Substitutions in a minibinder against a Pseudomonas protein

The target is a carboxypeptidase regulatory-like domain-containing protein from an unclassified Pseudomonas, possibly one domain of it: MTLSAPVFDPPGYKRDCVYVQGKGTPRTNIAIFQANSGNQLANVFCDENGHFSAILNINAIPGFTSGELTITARSALASDQSNWGPNQTLIVR

The starting design is a 71-residue minibinder: SELEKQYKDALSEEKSSLNELRNTRRNFLKSGGKKNARMIEEQYRASKKLALDHFKSEREKIEAEMKAAAQ

Computed backbone of the complex, before any changes:
């Protein structure tokens, strides 16, 4: 079974944490990473409508406190994984 | 059989999915997420409920098919 790559909704402002939302393969895990790195920022379960939301663990990024953050995601179910989704750039304040 | 493989795969998928959710919660809380602890817990609980409901339903469907096929 081929899993679809997750796509993020455009970001809104967040004051104390970074909230993201998007669409992915229903009923799979959505693993969210800092782009081009091994820094995993979240893992959540996509609902039956294909929607997910997550709070990103920016403390998992060494030395990062604020600024530009580029993320991507993939859907996963056991050993199956989607391609990486399109990058999304956030401004973390 | 194919059904037995599907059942075994469903168990493996559930374990992997729940482990990812638990590890994410643990790492988030360790990283000083005290300010966001309630939101971290709500994220975990919502995803866990969705995953548990899904995998339980999947197992029940496969079990029913296996019993019907054993006729």
């Amino acid at each position: 079974m081929t899993l679809s790559a997750p796509v993020f909704d455009p970001p809104g402002y967040k004051r104390d944490c970074v909230y993201v939302q998007g669409k992915g393969t229903p009923r799979t895990n959505i693993a969210i990473f800092q782009a081009n790195s091994g820094n995993q920022l979240a893992n959540v379960f996509c609902d039956e409508n294909g929607h997910f939301s997550a709070i990103l663990n920016i403390n998992a990024i060494p030395g990062f406190t604020s600024g530009e953050l580029t993320i991507t995601a993939r859907s996963a179910l056991a050993s199956d994984q989607s391609n990486w989704g399109p990058n999304q750039t956030l401004i973390v304040r | 059989s194919e059904l037995e493989k599907q059942y075994k795969d469903a168990l493996s998928e559930e374990k992997s999915s729940l482990n990812e959710l638990r590890n994410t919660r643990r790492n988030f809380l360790k990283s000083g997420g005290k300010k966001n602890a309630r939101m971290i817990e709500e994220q975990y609980r919502a995803s866990k409920k969705l995953a548990l409901d899904h995998f339980k339903s999947e197992r029940e469907k496969i079990e029913a098919e296996m019993k019907a096929a054993a006729q």

The site consists mainly of target strands, including N29 and the stretches from L41 to F45 and S53 to I55, with loop residues such as N57 and L77 around them. The binder's first helix lies against target L77, N29 and N43, and its second against target I55, V44 and F45.

All structures and binding outcomes here come from computational prediction, and none is measured. Each trial alters the incumbent, the best design so far, and is compared with it. Substitutions are always in the binder.

Trial 1. Binder K35, in the loop, has no steady target contact, and binder F55, in the second helix, grazes target F45 and L77. What do K35→F and F55→N do together?

Prediction: The pair is deleterious, and the variant has no reliable pose on the target. Losing the ring at binder position 55 may weaken hydrophobic packing, but the loop change could also be responsible.

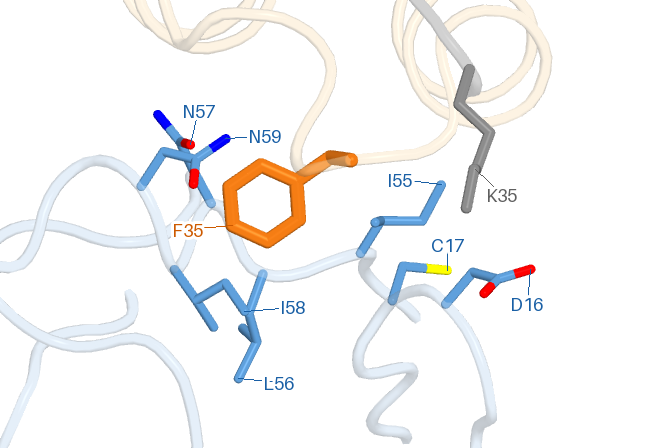
K35→F near target I55 to N59, overlaid on the earlier pose, with the old side chain gray, the new one orange and target residues blue. In every panel, a dashed line is a polar contact in that particular model; the text goes by what most predictions agree on, which may be fewer bonds.

Trial 2. In the second helix, binder S47 rests against target V44 and F45 and hydrogen-bonds to the F45 backbone, while binder L50 lies against that same phenylalanine. How do S47→E and L50→N fare?

Prediction: The variant scores below the incumbent, and its placement is uncertain. Glutamate may be too long for the serine's niche, and asparagine offers an aromatic ring less nonpolar surface than leucine does.

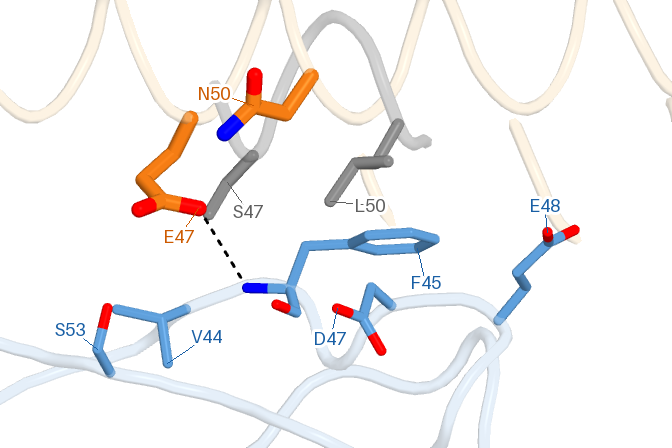
S47→E and L50→N beside target V44, F45 and D47.

Trial 3. What if the same two binder neighbors of target F45 receive S47→E and L50→W?

Prediction: This pair is also deleterious, with no dependable pose. The shared glutamate is a natural suspect, since it removes the hydroxyl and puts a charge beside a hydrophobic patch. Still, asparagine and tryptophan could each fit poorly at binder position 50.

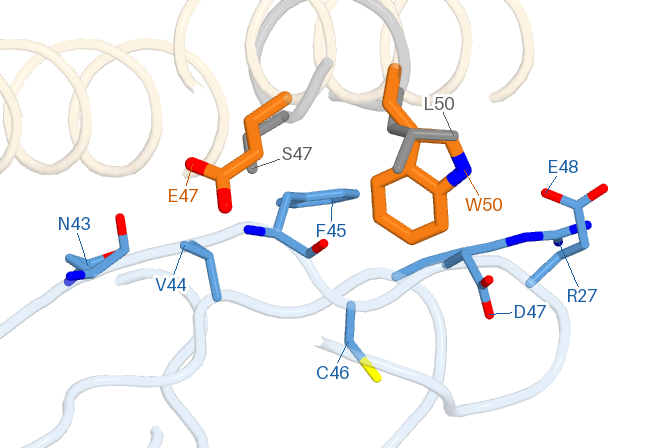
S47→E and L50→W overlaid on the earlier pose, near target V44, F45 and D47.

Trial 4. Binder I40, in the second helix, makes no lasting contact with the target. What follows from I40→K?

Prediction: The substitution is deleterious and leaves the binding mode unresolved. Direct contacts do not explain this. Isoleucine may provide nonpolar support to the helices that a charged lysine cannot.

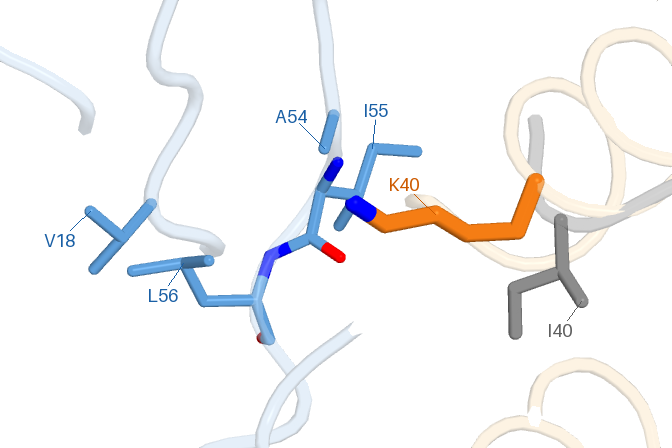
I40→K overlaid on the earlier pose, near target V18, A54, I55 and L56.

Trial 5. Binder T24, in the first helix, sits against target N43, while binder I40 has no steady partner. What do T24→H and I40→L bring?

Prediction: They score below the incumbent, and no trustworthy pose emerges. A histidine ring may crowd target N43. Leucine keeps binder position 40 hydrophobic, though its different branching could matter too.

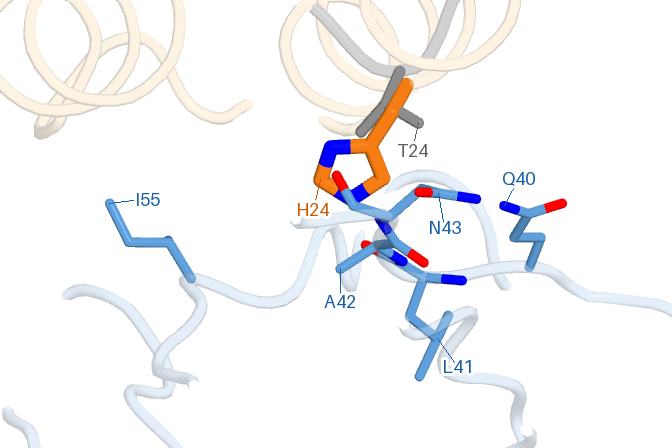
T24→H overlaid on the earlier pose, near target Q40 to N43.

Trial 6. Binder F28, in the first helix, contacts target N57. Binder Q43, in the second, lies against target V44 and A54 and hydrogen-bonds to the backbone of target I55. How do F28→K and Q43→Y compare?

Prediction: The combination is deleterious, and the binder cannot be placed with confidence. Tyrosine probably cannot reproduce the glutamine's backbone bond, and lysine gives up a broad packing surface. Either could account for the result.

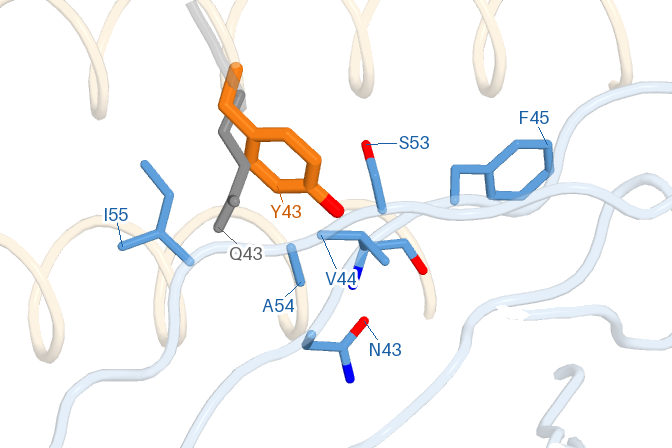
Q43→Y overlaid on the earlier pose, near target V44, A54 and I55.

Trial 7. Binder S31, late in the first helix, only brushes target N57 and N59, and binder E42, in the second, has no steady target contact. What is the effect of S31→A and E42→L?

Prediction: The variant scores far above the incumbent and replaces it. Neither new residue holds a target contact, so their contacts offer no explanation. Alanine and leucine both suit helices and may stabilize the binder's shape, but their contributions cannot be separated.

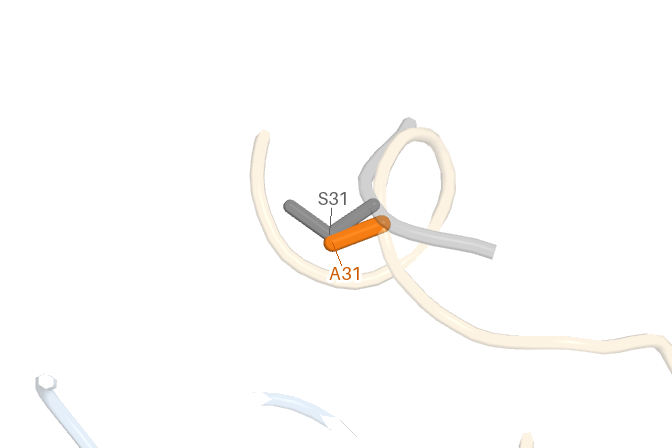
S31→A, with the old binder overlaid on the new pose and no target residue near enough to draw.

Trial 8. In the first helix, binder E13 leans on target L77, while binder E20 touches target N29 and hydrogen-bonds to target N43. What happens with E13→Q and E20→D?

Prediction: The pair is beneficial and is carried forward. Binder Q13 keeps the L77 contact, and binder D20 hydrogen-bonds to both target asparagines, with a backbone bond to N43 as well. Binder L21 gains contact with target N29, while binder F28 leaves target N57 and binder F55 leaves target F45. The shorter acid seems well matched to the asparagine amides, although removing the charge at binder position 13 may also help.

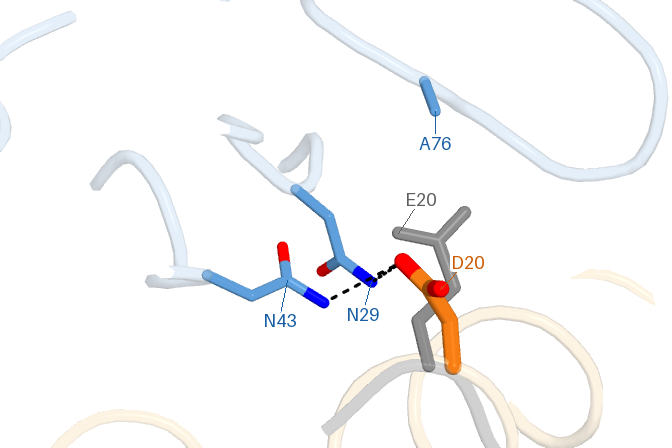
E20→D with target N29, N43 and A76.

Trial 9. Binder Q43 still lies over target V44 and A54, bonded to the target I55 backbone. What does Q43→F do alone?

Prediction: It is strongly deleterious, leaving no convincing pose. Phenylalanine is bulky and its side chain cannot form the glutamine's hydrogen bond. Together with the earlier tyrosine variant, this suggests that the spot needs a slender polar group despite its hydrophobic neighbors.

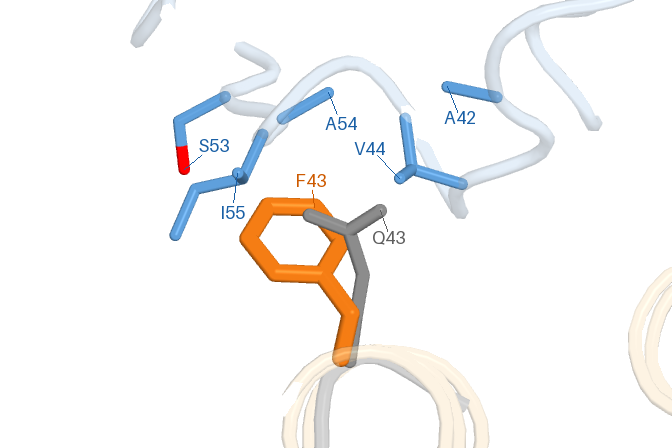
Q43→F with target V44, A54 and I55.

Trial 10. Binder T24 now hydrogen-bonds to target N43 as well as touching it, and binder L50 covers target F45. Where do T24→A and L50→E lead?

Prediction: The variant scores far below the incumbent and has no settled pose. Alanine cannot supply the hydroxyl bond, and glutamate brings a negative charge close to target F45 and the acidic target D47. Both are plausible costs.

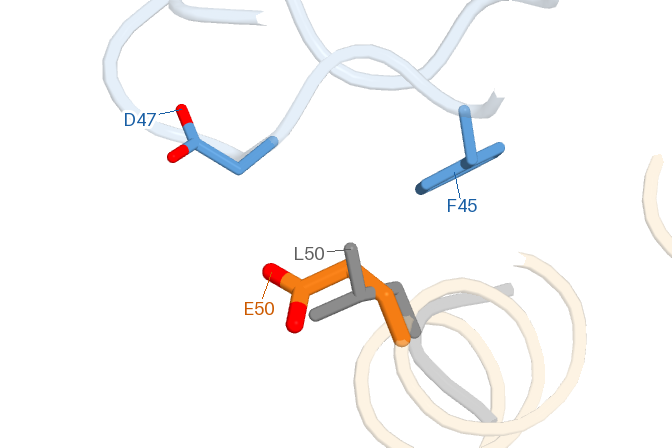
L50→E beside target F45 and D47.

Trial 11. Binder D20 bridges target N29 and N43, and binder K35 grazes target N59. How do D20→E and K35→L fare?

Prediction: Together they are deleterious. Binder E20 keeps a bond to N43 but merely touches N29, and binder L35 has no steady partner. Binder F28 and F55 regain target N57 and F45, respectively, but binder L21 loses both asparagines and binder T24 loses its hydrogen bond. This largely reverses the shifts of trial 8 and supports a preference for aspartate, though both comparisons include another substitution.

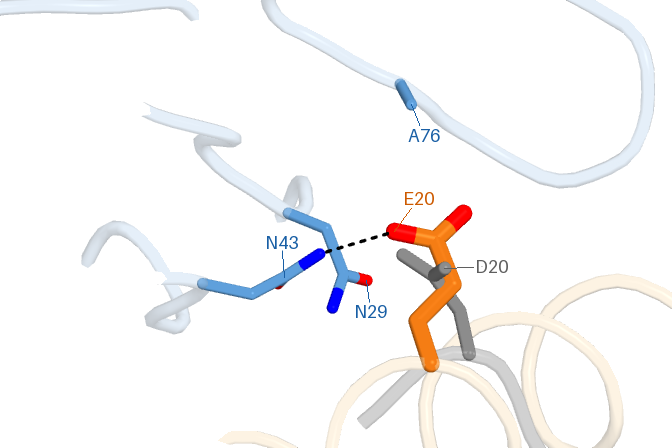
D20→E with target N29, N43 and A76.

Trial 12. Binder F28 now spreads over target Q40, L41 and A42, while binder K35 just reaches target N59. What comes of F28→M and K35→R?

Prediction: The incumbent scores above this variant. Binder M28 retains only target A42, and binder R35 is as marginal as the lysine. A new hydrogen bond from binder S16 to the target A78 backbone does not make up the difference. Losing the ring's broad coverage is a likely cause, though it is not tested alone.

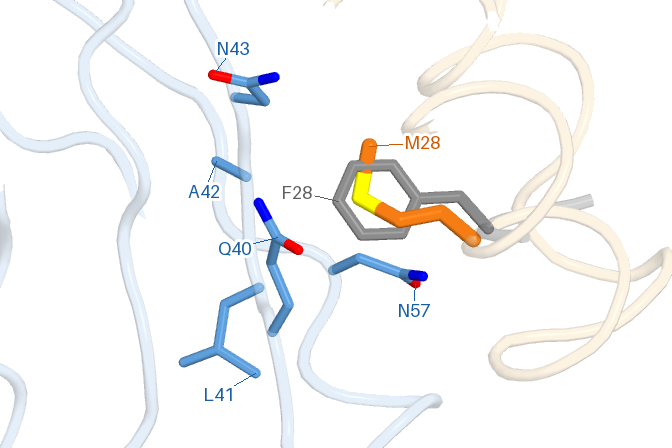
F28→M with target Q40, L41 and A42.

Trial 13. Binder H54, in the second helix, rests on target R27 and F45. What does H54→Y change?

Prediction: The substitution is beneficial and enters the incumbent. Tyrosine keeps both partners, and binder F55 returns to target F45. The gain may come from better seating of this part of the helix around the target's ring.

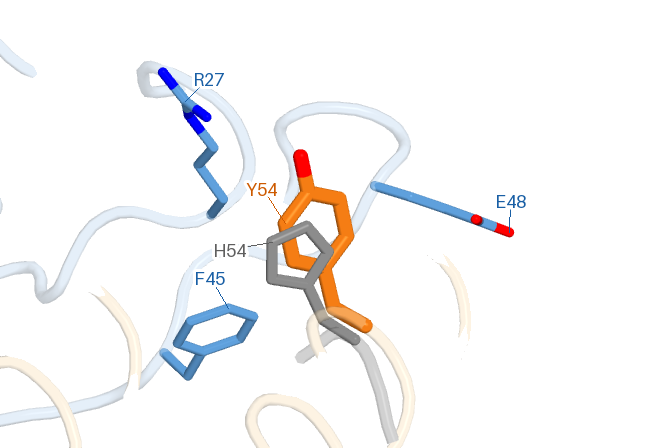
H54→Y with target R27, F45 and E48.

Trial 14. Binder Y54 contacts target R27 and F45, and binder A68, near the end of the second helix, has no steady target contact. What about Y54→T with A68→E?

Prediction: The variant scores above the incumbent and takes its place. Binder T54 keeps both contacts and adds target E48, while binder E68 stays out of the interface. A ring is evidently optional at binder position 54. Like tyrosine, threonine pairs nonpolar surface with a hydroxyl, which may suit this mixed patch, but the glutamate could contribute indirectly.

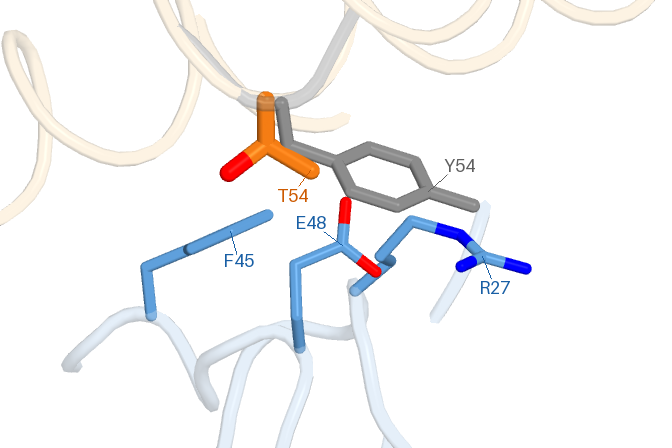
Y54→T with target R27, F45 and E48.

Trial 15. In the first helix, binder S17 forms hydrogen bonds with target N29, including a backbone bond, and binder L21 nestles against target N29, N43 and V44. What results from S17→E and L21→H?

Prediction: The pair is strongly deleterious, and the pose becomes uncertain. Glutamate may overshoot the serine's close partner, while histidine puts a polar ring where leucine fills the space between the proteins.

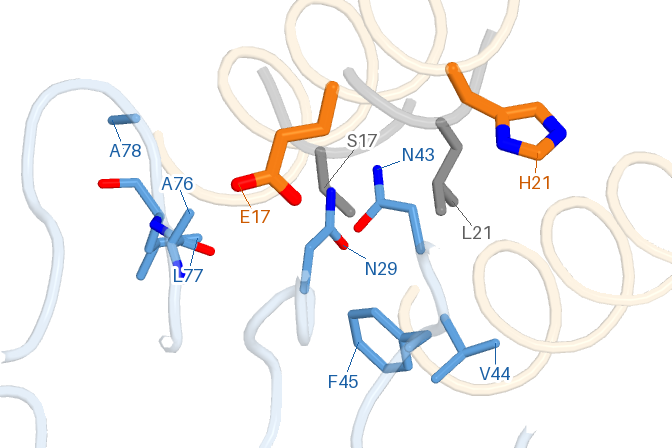
S17→E and L21→H overlaid on the earlier pose, near target N29, N43 and V44.

Trial 16. Binder L21 has those same partners, and binder M39, in the second helix, lies on target I55 and N57. How do L21→D and M39→D fare?

Prediction: They score far below the incumbent, with no reliable placement. Each exchanges nonpolar packing for a short, charged group that is probably costly to bury.

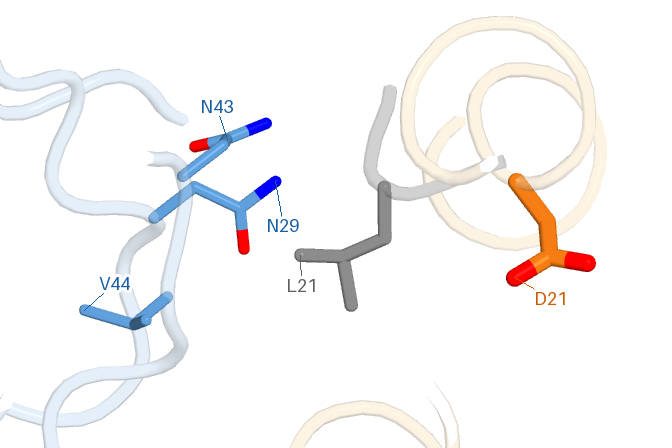
L21→D overlaid on the earlier pose, near target N29, N43 and V44.

Trial 17. Binder M39 contacts target I55 and N57, and binder E58, farther along the helix, skims target R27. What do M39→S and E58→Q do?

Prediction: The pair is about neutral, and the incumbent stays. Binder S39 only grazes target I55, binder Q58 still skims target R27, and binder S47 loses its packing against target F45. Unless the substitutions offset each other, methionine is dispensable. That points toward binder L21 in trial 16, although aspartate at position 39 may be harsher than serine.

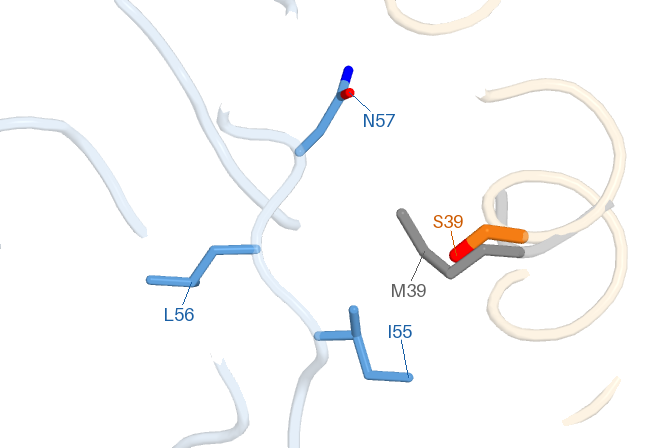
M39→S with target I55, L56 and N57.

Trial 18. With binder E58 in slight contact with target R27, what is the effect of E58→P?

Prediction: It is deleterious. Proline keeps the slight contact, and binder S47 again loses its packing on target F45. That loss also accompanies the neutral trial, so a likelier cause is helix distortion, since proline lacks the amide hydrogen that helical bonding needs.

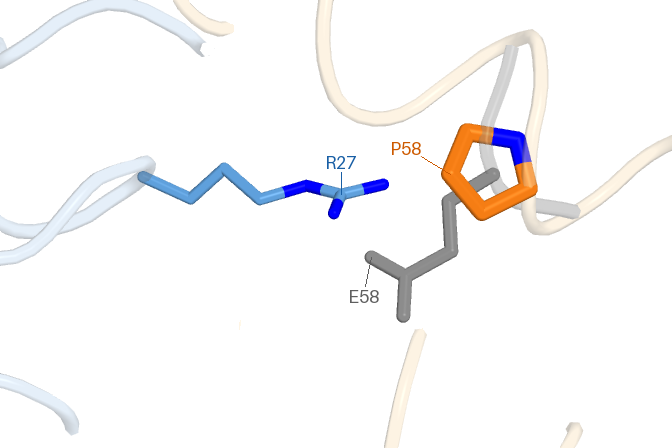
E58→P beside target R27.

The best design is the variant from trial 14, which is predicted to score far above the start and has a confidently modelled interface. Relative to the start it carries E13→Q, E20→D, S31→A, E42→L, H54→T and A68→E.

Its sequence is: SELEKQYKDALSQEKSSLNDLRNTRRNFLKAGGKKNARMIELQYRASKKLALDTFKSEREKIEAEMKEAAQ

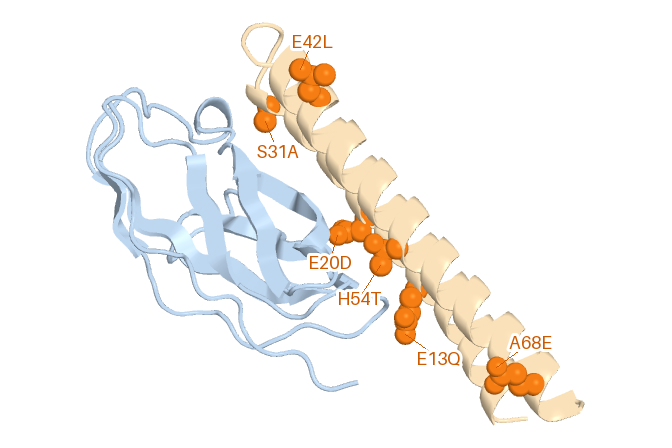
The whole final complex, with the target pale blue, the binder pale orange and side chains that differ from the start as orange spheres.

On the first helix, the predictions favor short polar side chains around target N29 and N43: binder S17, D20 and T24 supply hydrogen bonds, with hydrophobic L21 packed among them. Binder F28 offers a broad ring to target Q40 through N43, and binder Q13 and S16 meet the loop at target L77 and A78.

On the second helix, the predictions favor glutamine at binder position 43 and small, polar S47, which bond to the backbones of target I55 and F45. Nonpolar binder L50, A51 and F55 gather around target F45, with tyrosine or threonine accepted at binder position 54. Binder position 39 appears to tolerate serine. Residues without steady target contacts matter too, as the large predicted gain from binder A31 and L42 together shows.

The predictions argue most directly against phenylalanine at binder position 43, lysine at 40 and proline at 58. On the weaker evidence of paired substitutions, they also disfavor acids at binder positions 17, 21, 47 and 50, a longer acid at 20, and giving up T24 or F28.